# Mutating a minibinder against a Mucispirillum acyltransferase

One phenylalanine stood out at this site. It sat in a target loop, near the start of an aromatic-rich stretch that lay beside a largely hydrophobic group of helices. The target was a lysophospholipid acyltransferase family protein from Mucispirillum, possibly a single domain of it, and the binder was a 66-residue minibinder. All structures and binding effects described here were computed, and none was measured.

Target sequence: MKLSRRIGYAVTYYLGTAILKTWRIKNINKEPYNESRRAGKSSVVVLWHDSLLPLAFSHYKDSIATIASDSKDGDLIAYILEKWGYKLARGSSTRGGMKAAMKLVKLCKTNKISAAITVDGPKGPRHEAKSGAVFIAKCLDNEIYAVTLKTDSFIRFNSWDKFIFPKPFAKVEVWYSNVFKVSPEKDEKSLKEDTERLQNFMIARTNYVCSKFI

Starting binder: MKIKKLSKEELAKKTDEALEVILKLDKENNGKFTTSEKIQMFFSAGPYSQLGKPLKDFYEEIKKRR

Backbone model:
């Protein structure tokens, strides 16, 4: 393959990201999260998988850690997130999820940063929260912030997660919740209870954010 | 390499055309593209996608890798 074609792929990548830079991003109620970070706390930021791309870009160079699958599919996502300044814990998302979660916890403690987790996981089901984010929060400072996307112009894939791409120049609102606290207990019962609470909280946040600007 | 300047209207039109192709490919693949494949398609649909290959060729490459 000629060197000019390799340069063409790099140019395509950077030109492709130009769409993301046209987004008119507005953060709503981010100050509670910012105050928690300034106080030296490591929180867990949670989001639905359908909003991964715009919400991940909204934290460009924001010193956040996350888990990336060590699968072949995860390599591209990991590459993009690293270019955006994320710190990555690599691991299996289907087996040994505890190991990946503990790597993420260590990464957050070592760098004194917060984690971000798509709570319905890489395979769903859609809008069904898994316990990983709650477990990680219990290993850190027991704080979760839900981040919800609202955008006025987008396409939506018909995949399991109904993945969203905001169109060029779209308004991209990034809505932060107030703190969602979890108990410090990590036993199976407490984990299930806090995960069910988080599930209900995130559904309510999604409905609230969507209804606010009708 | 020189990047051709497009008006806002031309950028919007070219991007909308590419996004329509992406949605058609998504339907043809029964919504089974992975997250990375969807991101690759979107990056290939940027306003200067004429510098690269058509999305249909990209779709065929993705299908071959599966």
């Amino acid at each position: 393959m000629k060197l000019s074609r390799r340069i063409g792929y790099a140019v395509t990548y950077y030109l492709g990201t130009a769409i993301l830079k046209t987004w008119r991003i507005k953060n709503i109620n981010k100050e509670p999260y910012n105050e928690s970070r300034r106080a030296g706390k490591s929180s867990v930021v949670v989001l639905w998988h359908d909003s991964l791309l715009p919400l991940a870009f909204s934290h460009y160079k924001d010193s956040i850690a996350t888990i990336a699958s060590d699968s072949k599919d995860g390599d591209l996502i990991a590459y993009i997130l690293e270019k955006w300044g994320y710190k990555l814990a690599r691991g299996s998302s289907t087996r040994g999820g505890m190991k990946a979660a503990m790597k993420l916890v260590k990464l957050c403690k070592t760098n004194k940063i917060s984690a971000a987790i798509t709570v319905d996981g890489p395979k769903g089901p859609r809008h069904e929260a898994k316990s990983g984010a709650v477990f990680i929060a219990k290993c850190l400072d027991n704080e979760i912030y839900a981040v919800t996307l609202k955008t006025d112009s987008f396409i939506r894939f018909n995949s399991w997660d109904k993945f969203i791409f905001p169109k060029p120049f779209a308004k991209v609102e990034v809505w932060y919740s107030n703190v969602f606290k979890v108990s410090p207990e990590k036993d199976e019962k407490s984990l299930k209870e806090d995960t069910e609470r988080l599930q209900n909280f995130m559904i309510a946040r999604t409905n609230y954010v969507c209804s606010k600007f009708i | 390499m020189k990047i051709k300047k497009l008006s806002k209207e031309e950028l919007a039109k070219k991007t909308d055309e590419a996004l329509e192709v992406i949605l058609k490919l998504d339907k043809e693949n029964n919504g089974k593209f992975t997250t990375s494949e969807k991101i690759q398609m979107f990056f290939s649909a940027g306003p200067y996608s004429q510098l690269g290959k058509p999305l249909k060729d990209f779709y065929e490459e993705i299908k071959k890798r599966r």

That phenylalanine was the target's Phe157. The binder's first helix ran past it and the target's Ile155, Lys167, Pro168 and Phe169. Its second helix bridged the aromatic stretch and the target helices bearing Leu15, Leu20, Asp73 and Ile77. Each round mutated the current lead, initially the starting binder, and was compared with it.

## Round 1: p.Asp26Trp, p.Gly31Asn and p.Gln40Tyr

With p.Asp26Trp, p.Gly31Asn and p.Gln40Tyr, predicted binding was far weaker. In the lead, the binder's Asp26, in the first helix, lay against the target's Phe157 and hydrogen-bonded to the backbone of Asn158. The binder's loop residue Gly31 grazed the same target loop, and its Gln40 met the target's Leu76.

The variant could not be placed reliably. Losing the hydrogen bond or adding bulk could have hurt, but the mutations could not be judged separately.

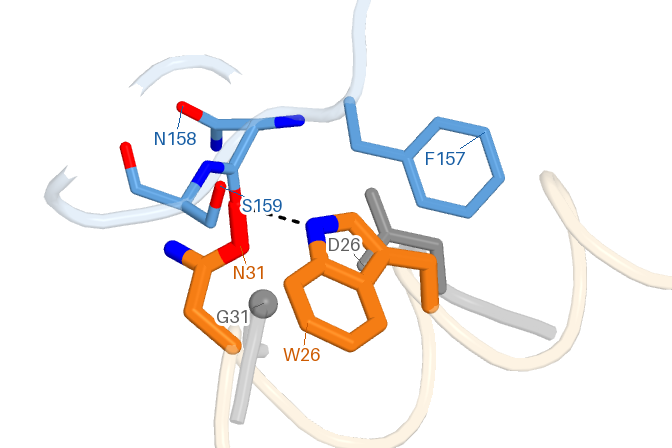
p.Asp26Trp and p.Gly31Asn near the target's Phe157, Asn158 and Ser159, with old side chains gray, new ones orange and target residues blue. Each close-up shows one of several predicted models, with close polar atoms joined by dashes; the discussion ignores those that don't recur across predictions.

## Round 2: p.Thr35Asp, p.Glu37Trp and p.Lys38His

Combining p.Thr35Asp, p.Glu37Trp and p.Lys38His made the binder much less likely to bind, by the model. On its second helix, Thr35 had nestled against the target's His49, Ile77 and Phe163, while Glu37 only brushed the target's Asp73. The binder's Lys38 had lain along the aromatic stretch, hydrogen-bonding to the target's Ser159 and forming a salt bridge with Asp161.

No dependable complex emerged. A carboxylate in a greasy spot and a lost salt bridge were both plausible causes.

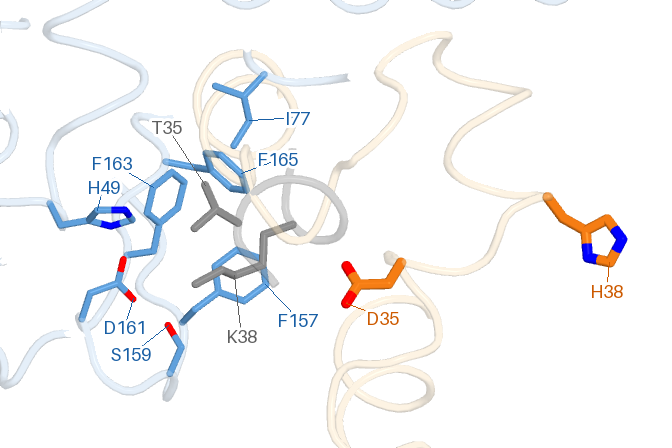
p.Lys38His and p.Thr35Asp, laid onto the earlier design's pose, near the target's His49, Ile77, Asp161 and Phe163.

## Round 3: p.Lys38His, p.Phe43Ile and p.Pro47Met

The set p.Lys38His, p.Phe43Ile and p.Pro47Met was predicted to weaken binding. His38 kept only the contact with the target's Phe157, giving up the lysine's polar partners. Further along the second helix, Phe43 had reached the target's Tyr13, Gly16, Leu20 and Ile80, whereas isoleucine met only Thr12. The new methionine skimmed the target's Val11, and the binder shifted. With two well-connected side chains replaced at once, the blame could not be apportioned.

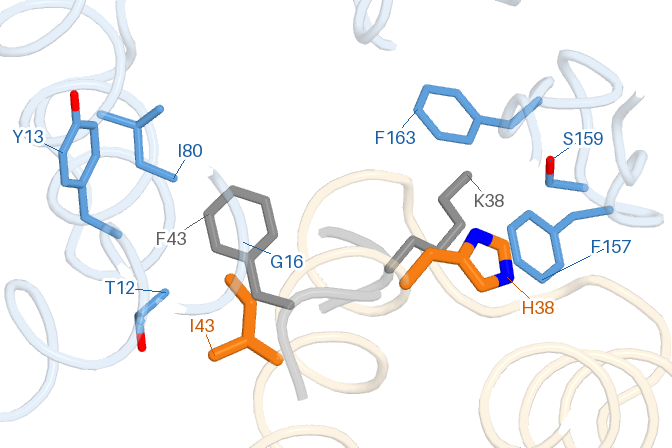
p.Phe43Ile and p.Lys38His with the target's Thr12, Tyr13, Gly16, Ile80, Phe157 and Ser159.

## Round 4: p.Leu19Trp

On its own, p.Leu19Trp was predicted to weaken binding greatly. The binder's Leu19, in the first helix, had touched the target's Ile155 and Lys167. Tryptophan kept Ile155 and reached Phe157 and Phe165, but the pose moved. The binder's Ile22 and Asp26 came off the target's Phe157, and its Glu37 ended up near the like-charged target Asp73. The indole was probably too large to fit without displacing its neighbours.

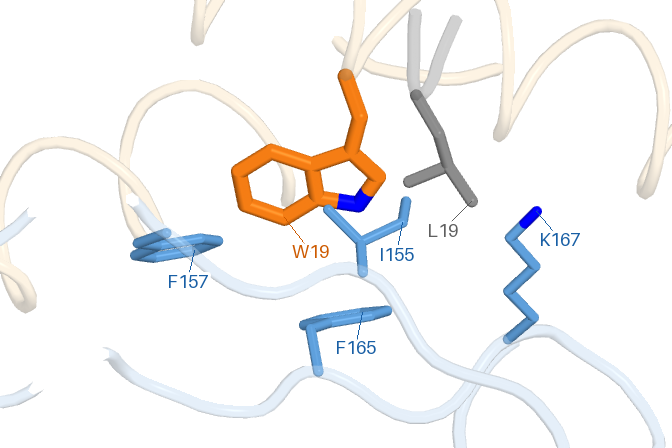
p.Leu19Trp among the target's Ile155, Phe157, Phe165 and Lys167.

## Round 5: p.Lys8Gln, p.Ser36Leu and p.Glu37Leu

After p.Lys8Gln, p.Ser36Leu and p.Glu37Leu, predicted binding was much weaker. The binder's Lys8, in the first helix, had rested on the target's Phe169. Its Ser36 had sat against the target's Asp73, with Glu37 at the fringe. Leucine might have crowded that aspartate while offering it no polar partner, but without a trustworthy pose or separate tests this remained conjecture.

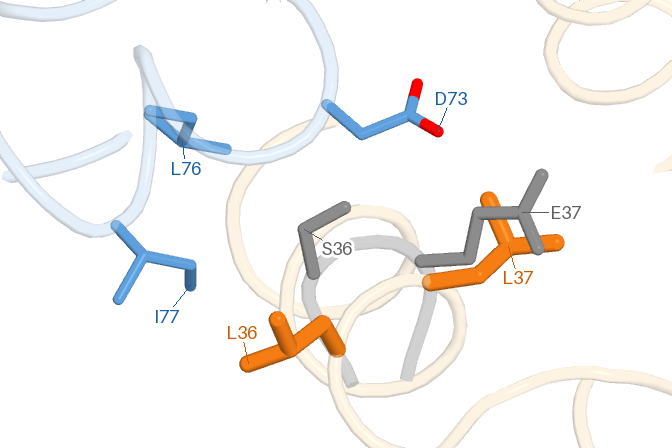
p.Ser36Leu and p.Glu37Leu near the target's Asp73, Leu76 and Ile77.

## Round 6: p.Ala45Glu

The p.Ala45Glu variant was less likely to bind, by the model. Ala45, in the second helix, had only grazed the target's Ile19, and glutamate found no lasting partner. Nearby, the binder's Phe42 lost the target's Trp23 and Leu53, and its Lys38 lost Phe165. The larger, charged side chain may have acted indirectly, unsettling the way the helix sat.

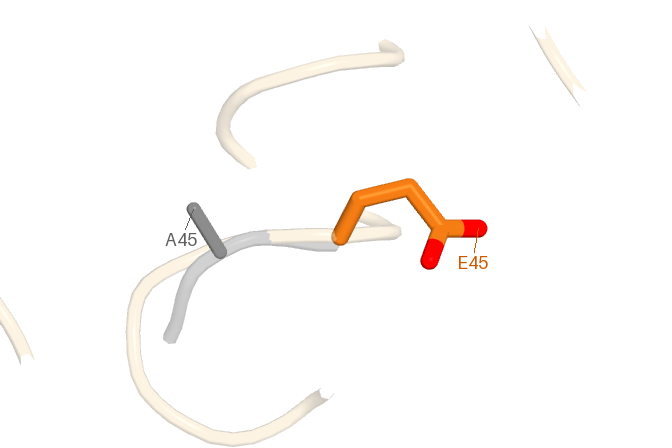
p.Ala45Glu, with no target residue close enough to be drawn.

## Round 7: p.Ile39Glu

Predicted binding became far weaker with p.Ile39Glu. The binder's Ile39, in the second helix, had lain between the target's Ile77 and Phe163, linking the helical and aromatic sides of the site. The model found no convincing arrangement for the variant. The likely reason was the cost of stripping water from a carboxylate in so nonpolar a place.

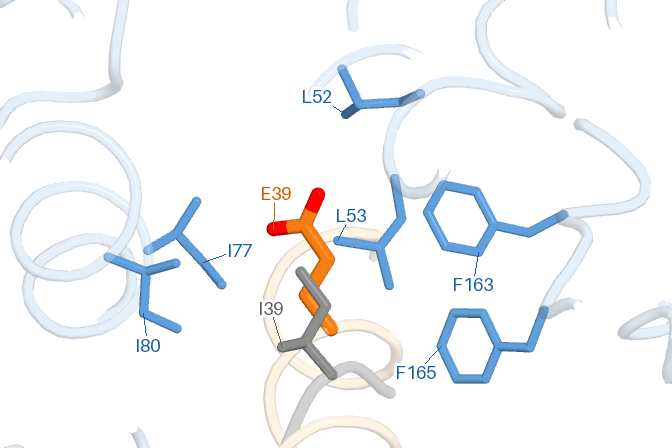
p.Ile39Glu near the target's Leu53, Ile77, Ile80 and Phe163.

## Round 8: p.Leu19Val

Shortening a side chain with p.Leu19Val was predicted to weaken binding. Valine still touched the target's Ile155 but no longer reached Lys167, and the binder's Leu23 lost Ile155. Valine is also less at home in a helix than leucine. Together with the tryptophan result, this suggested that the position needed something close to leucine in size and shape.

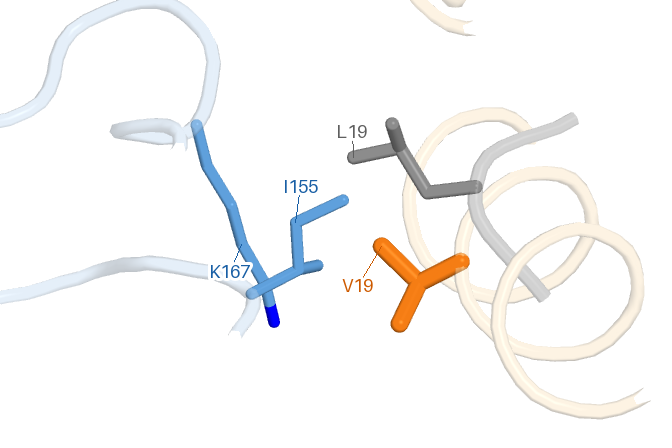
p.Leu19Val beside the target's Ile155 and Lys167.

## Round 9: p.Glu37Tyr

With p.Glu37Tyr, predicted binding was stronger, and the variant became the current lead. Glutamate had been on the edge of the target's Asp73, and tyrosine made no persistent target contact. Elsewhere, the binder's Met41 and Phe42 gained the target's Phe157 and its Leu19 gained Phe165, although its Thr34 lost a hydrogen bond to Asp73.

Removing a negative charge near the aspartate may have helped, but the contacts did not settle this. Tryptophan and leucine had removed it too, in rounds 2 and 5, where the accompanying mutations could have masked any benefit.

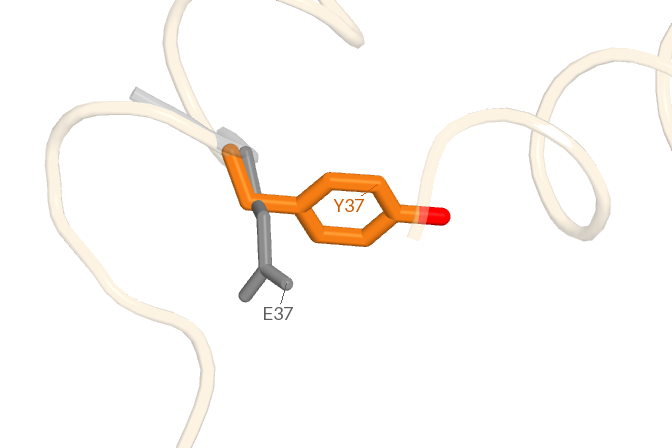
p.Glu37Tyr, with no target residue near enough to be shown.

## Round 10: p.Lys38Tyr

Adding p.Lys38Tyr left the binder less likely to bind, by the model. Like lysine, tyrosine lay against the target's Phe157 and Phe163, but the hydrogen bond to Ser159 and the salt bridge to Asp161 were gone. Lysine apparently suited this spot because it offered both a hydrocarbon stem for the rings and a charged tip for the polar loop. That reading also fitted the earlier histidine variants.

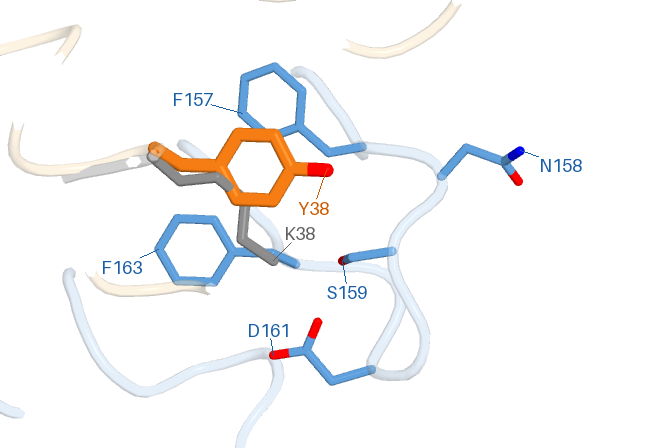
p.Lys38Tyr with the target's Phe157, Ser159, Asp161 and Phe163.

## Round 11: p.Phe43Val

The p.Phe43Val mutation was predicted to weaken binding sharply. In the current lead, the binder's Phe43 spanned the target's Tyr13, Gly16, Thr17, Ile80 and Trp84. Valine reached only Thr12, Leu15 and Gly16. The pose changed, and the binder's Lys8 and Ala12 lost the target's Phe169. A glycine leaves a hollow on a helix face, which the flat ring probably filled while reaching across to a second target helix.

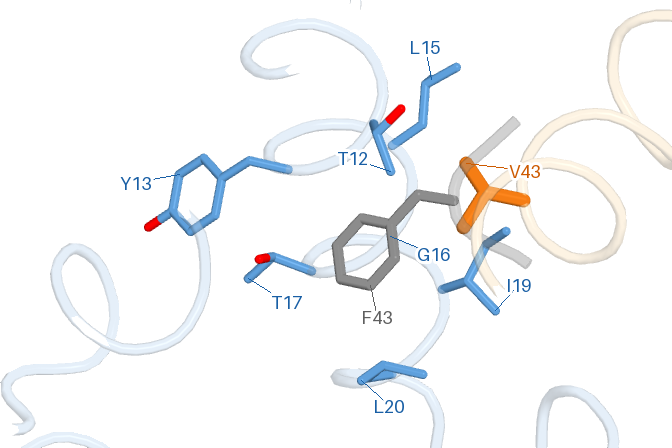
p.Phe43Val against the target's Thr12, Tyr13, Leu15, Gly16 and Thr17.

## Round 12: p.Ser44Leu

The p.Ser44Leu mutation was predicted to strengthen binding, and it joined p.Glu37Tyr in the current lead. Serine, in the second helix, had scarcely reached the target's Thr12, whereas leucine settled against it. The binder's Phe42 also traded the target's Phe157 and Phe163 for Ile19, Leu20 and Trp23. Leucine plausibly helped by covering the threonine's methyl group and by favoring a helical backbone.

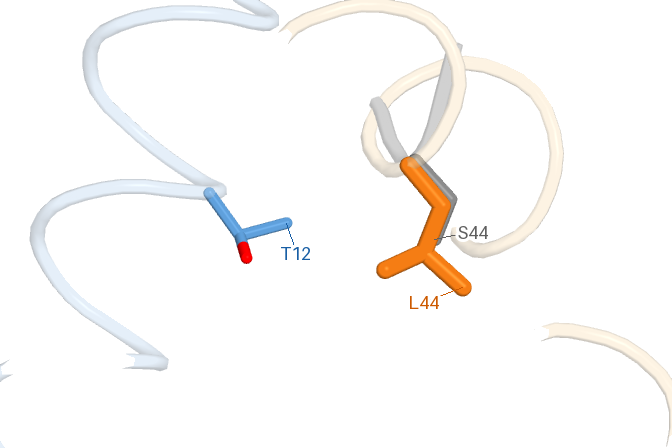
p.Ser44Leu next to the target's Thr12.

## Round 13: p.Ala12Arg

With p.Ala12Arg, predicted binding was essentially unchanged, and the mutation was not kept. Alanine and arginine at this first-helix position both touched the target's Phe169, and nothing else changed at the interface. The extra length and charge seemed to be tolerated without finding a use.

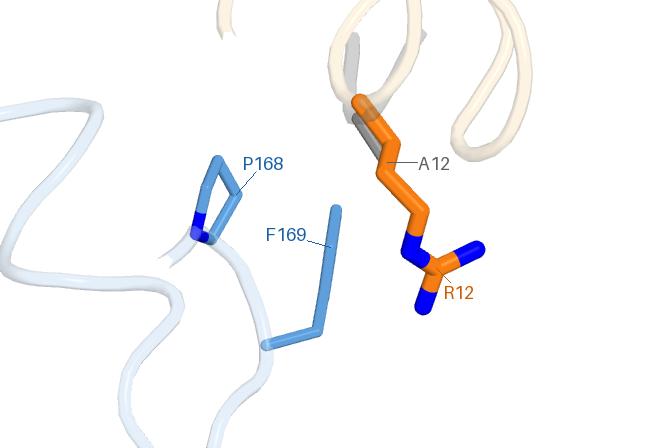
p.Ala12Arg near the target's Pro168 and Phe169.

## Round 14: p.Ile22Tyr, p.Ala45Val and p.Arg65Tyr

Together, p.Ile22Tyr, p.Ala45Val and p.Arg65Tyr made predicted binding far weaker. Tyr22 kept the isoleucine's contact with the target's Phe157 and added Phe165. Neither Val45 nor position 65, in the binder's third helix, engaged the target consistently. The binder's Ala12 lost the target's Phe169 and its Thr15 lost Ile19, but other contacts appeared. These changes did not explain so large a drop or single out a mutation.

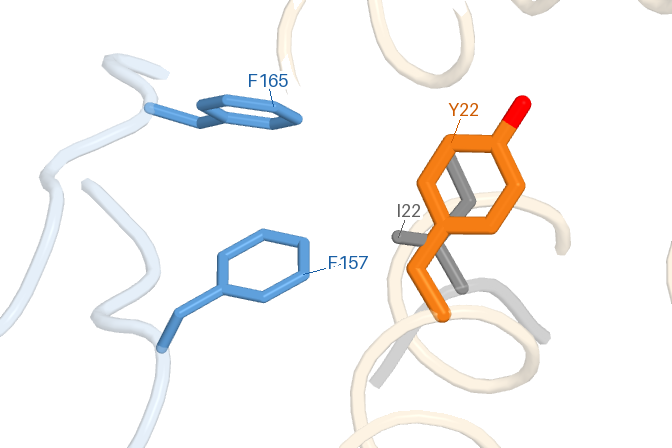
p.Ile22Tyr beside the target's Phe157 and Phe165.

## Round 15: p.Phe43Ile

Tested alone, p.Phe43Ile was predicted to weaken binding. Isoleucine retained the target's Thr12 and Gly16 but lost the ring's contacts with Tyr13, Thr17, Leu20, Ile80 and Trp84. As with valine, hydrophobicity alone appeared insufficient: neither branched side chain matched the reach of phenylalanine.

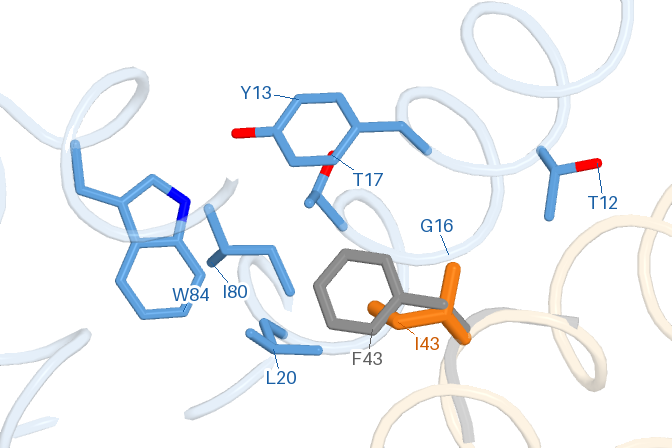
p.Phe43Ile with the target's Thr12, Tyr13, Gly16, Leu20, Ile80 and Trp84.

## Round 16: p.Phe42Leu, p.Pro47Ala and p.Gln50Leu

With p.Phe42Leu, p.Pro47Ala and p.Gln50Leu, all in the second helix, the binder was more likely to bind, by the model, and all were kept. Leu42 gave up the target's Ile19, Leu20, Trp23 and Leu53, retaining Phe165 and adding Phe157, while the binder's Phe43 picked up Leu53. Ala47 stayed on the target's Leu15 but left Thr12. Leu50 remained against that same leucine and exchanged glutamine's hydrogen bond to its backbone for nonpolar contact with the target's Ile19.

Replacing proline may have steadied the helix, and Leu50 suited its greasy surroundings, but no mutation could be credited individually.

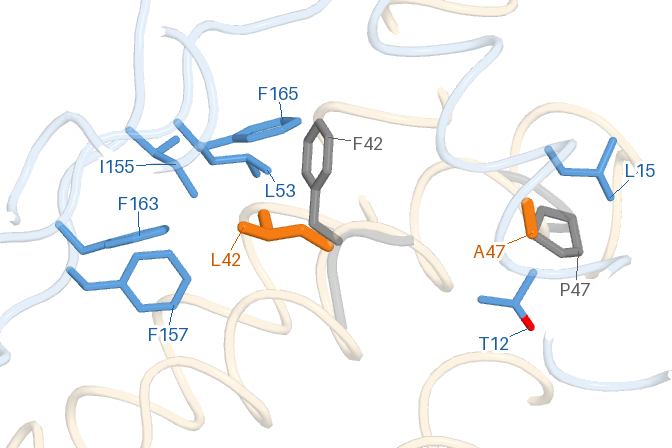
p.Phe42Leu and p.Pro47Ala with the target's Thr12, Leu15, Leu53, Phe157 and Phe165.

## The final design

The best design overall carried p.Glu37Tyr, p.Phe42Leu, p.Ser44Leu, p.Pro47Ala and p.Gln50Leu. Its predicted binding was far stronger than that of the starting binder, and its interface was modelled with confidence.

Final binder: MKIKKLSKEELAKKTDEALEVILKLDKENNGKFTTSYKIQMLFLAGAYSLLGKPLKDFYEEIKKRR

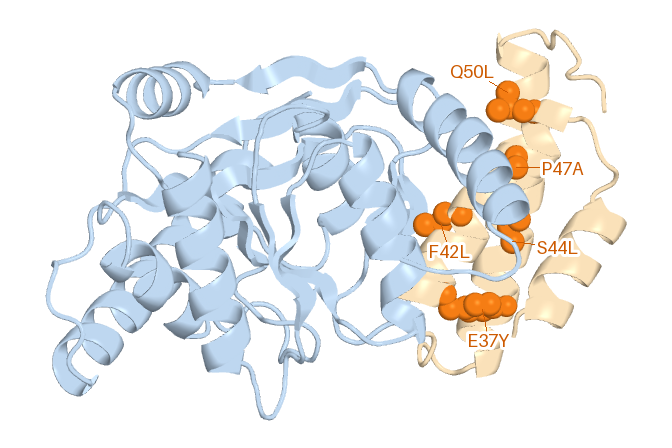
The whole final complex, with the target pale blue, the binder pale orange and side chains that differ from the start as orange spheres.

## What this target wanted from a binder

The predictions favored a mainly hydrophobic second helix with a few well-placed polar contacts. Its core was the binder's Phe43, with a ring spanning the target's Gly16, Ile80 and Trp84; the nonpolar Ile39, between the target's Ile77 and Phe163; and Lys38, long and positive enough to pair with the target's Ser159 and Asp161. On the first helix, leucine was preferred at position 19, against the target's Ile155. The binder's Asp16 and Asp26 made polar links to the target's Lys167 and Asn158, though neither was tested alone.

Around this core, the model preferred tyrosine to glutamate at binder position 37 and leucine to serine at 44. It favored Leu42, Ala47 and Leu50 as a set, the latter two covering the target's Leu15. The predictions argued against glutamate at binder positions 39 or 45, short branched side chains at 43, a ring in place of Lys38, and either tryptophan or valine at 19.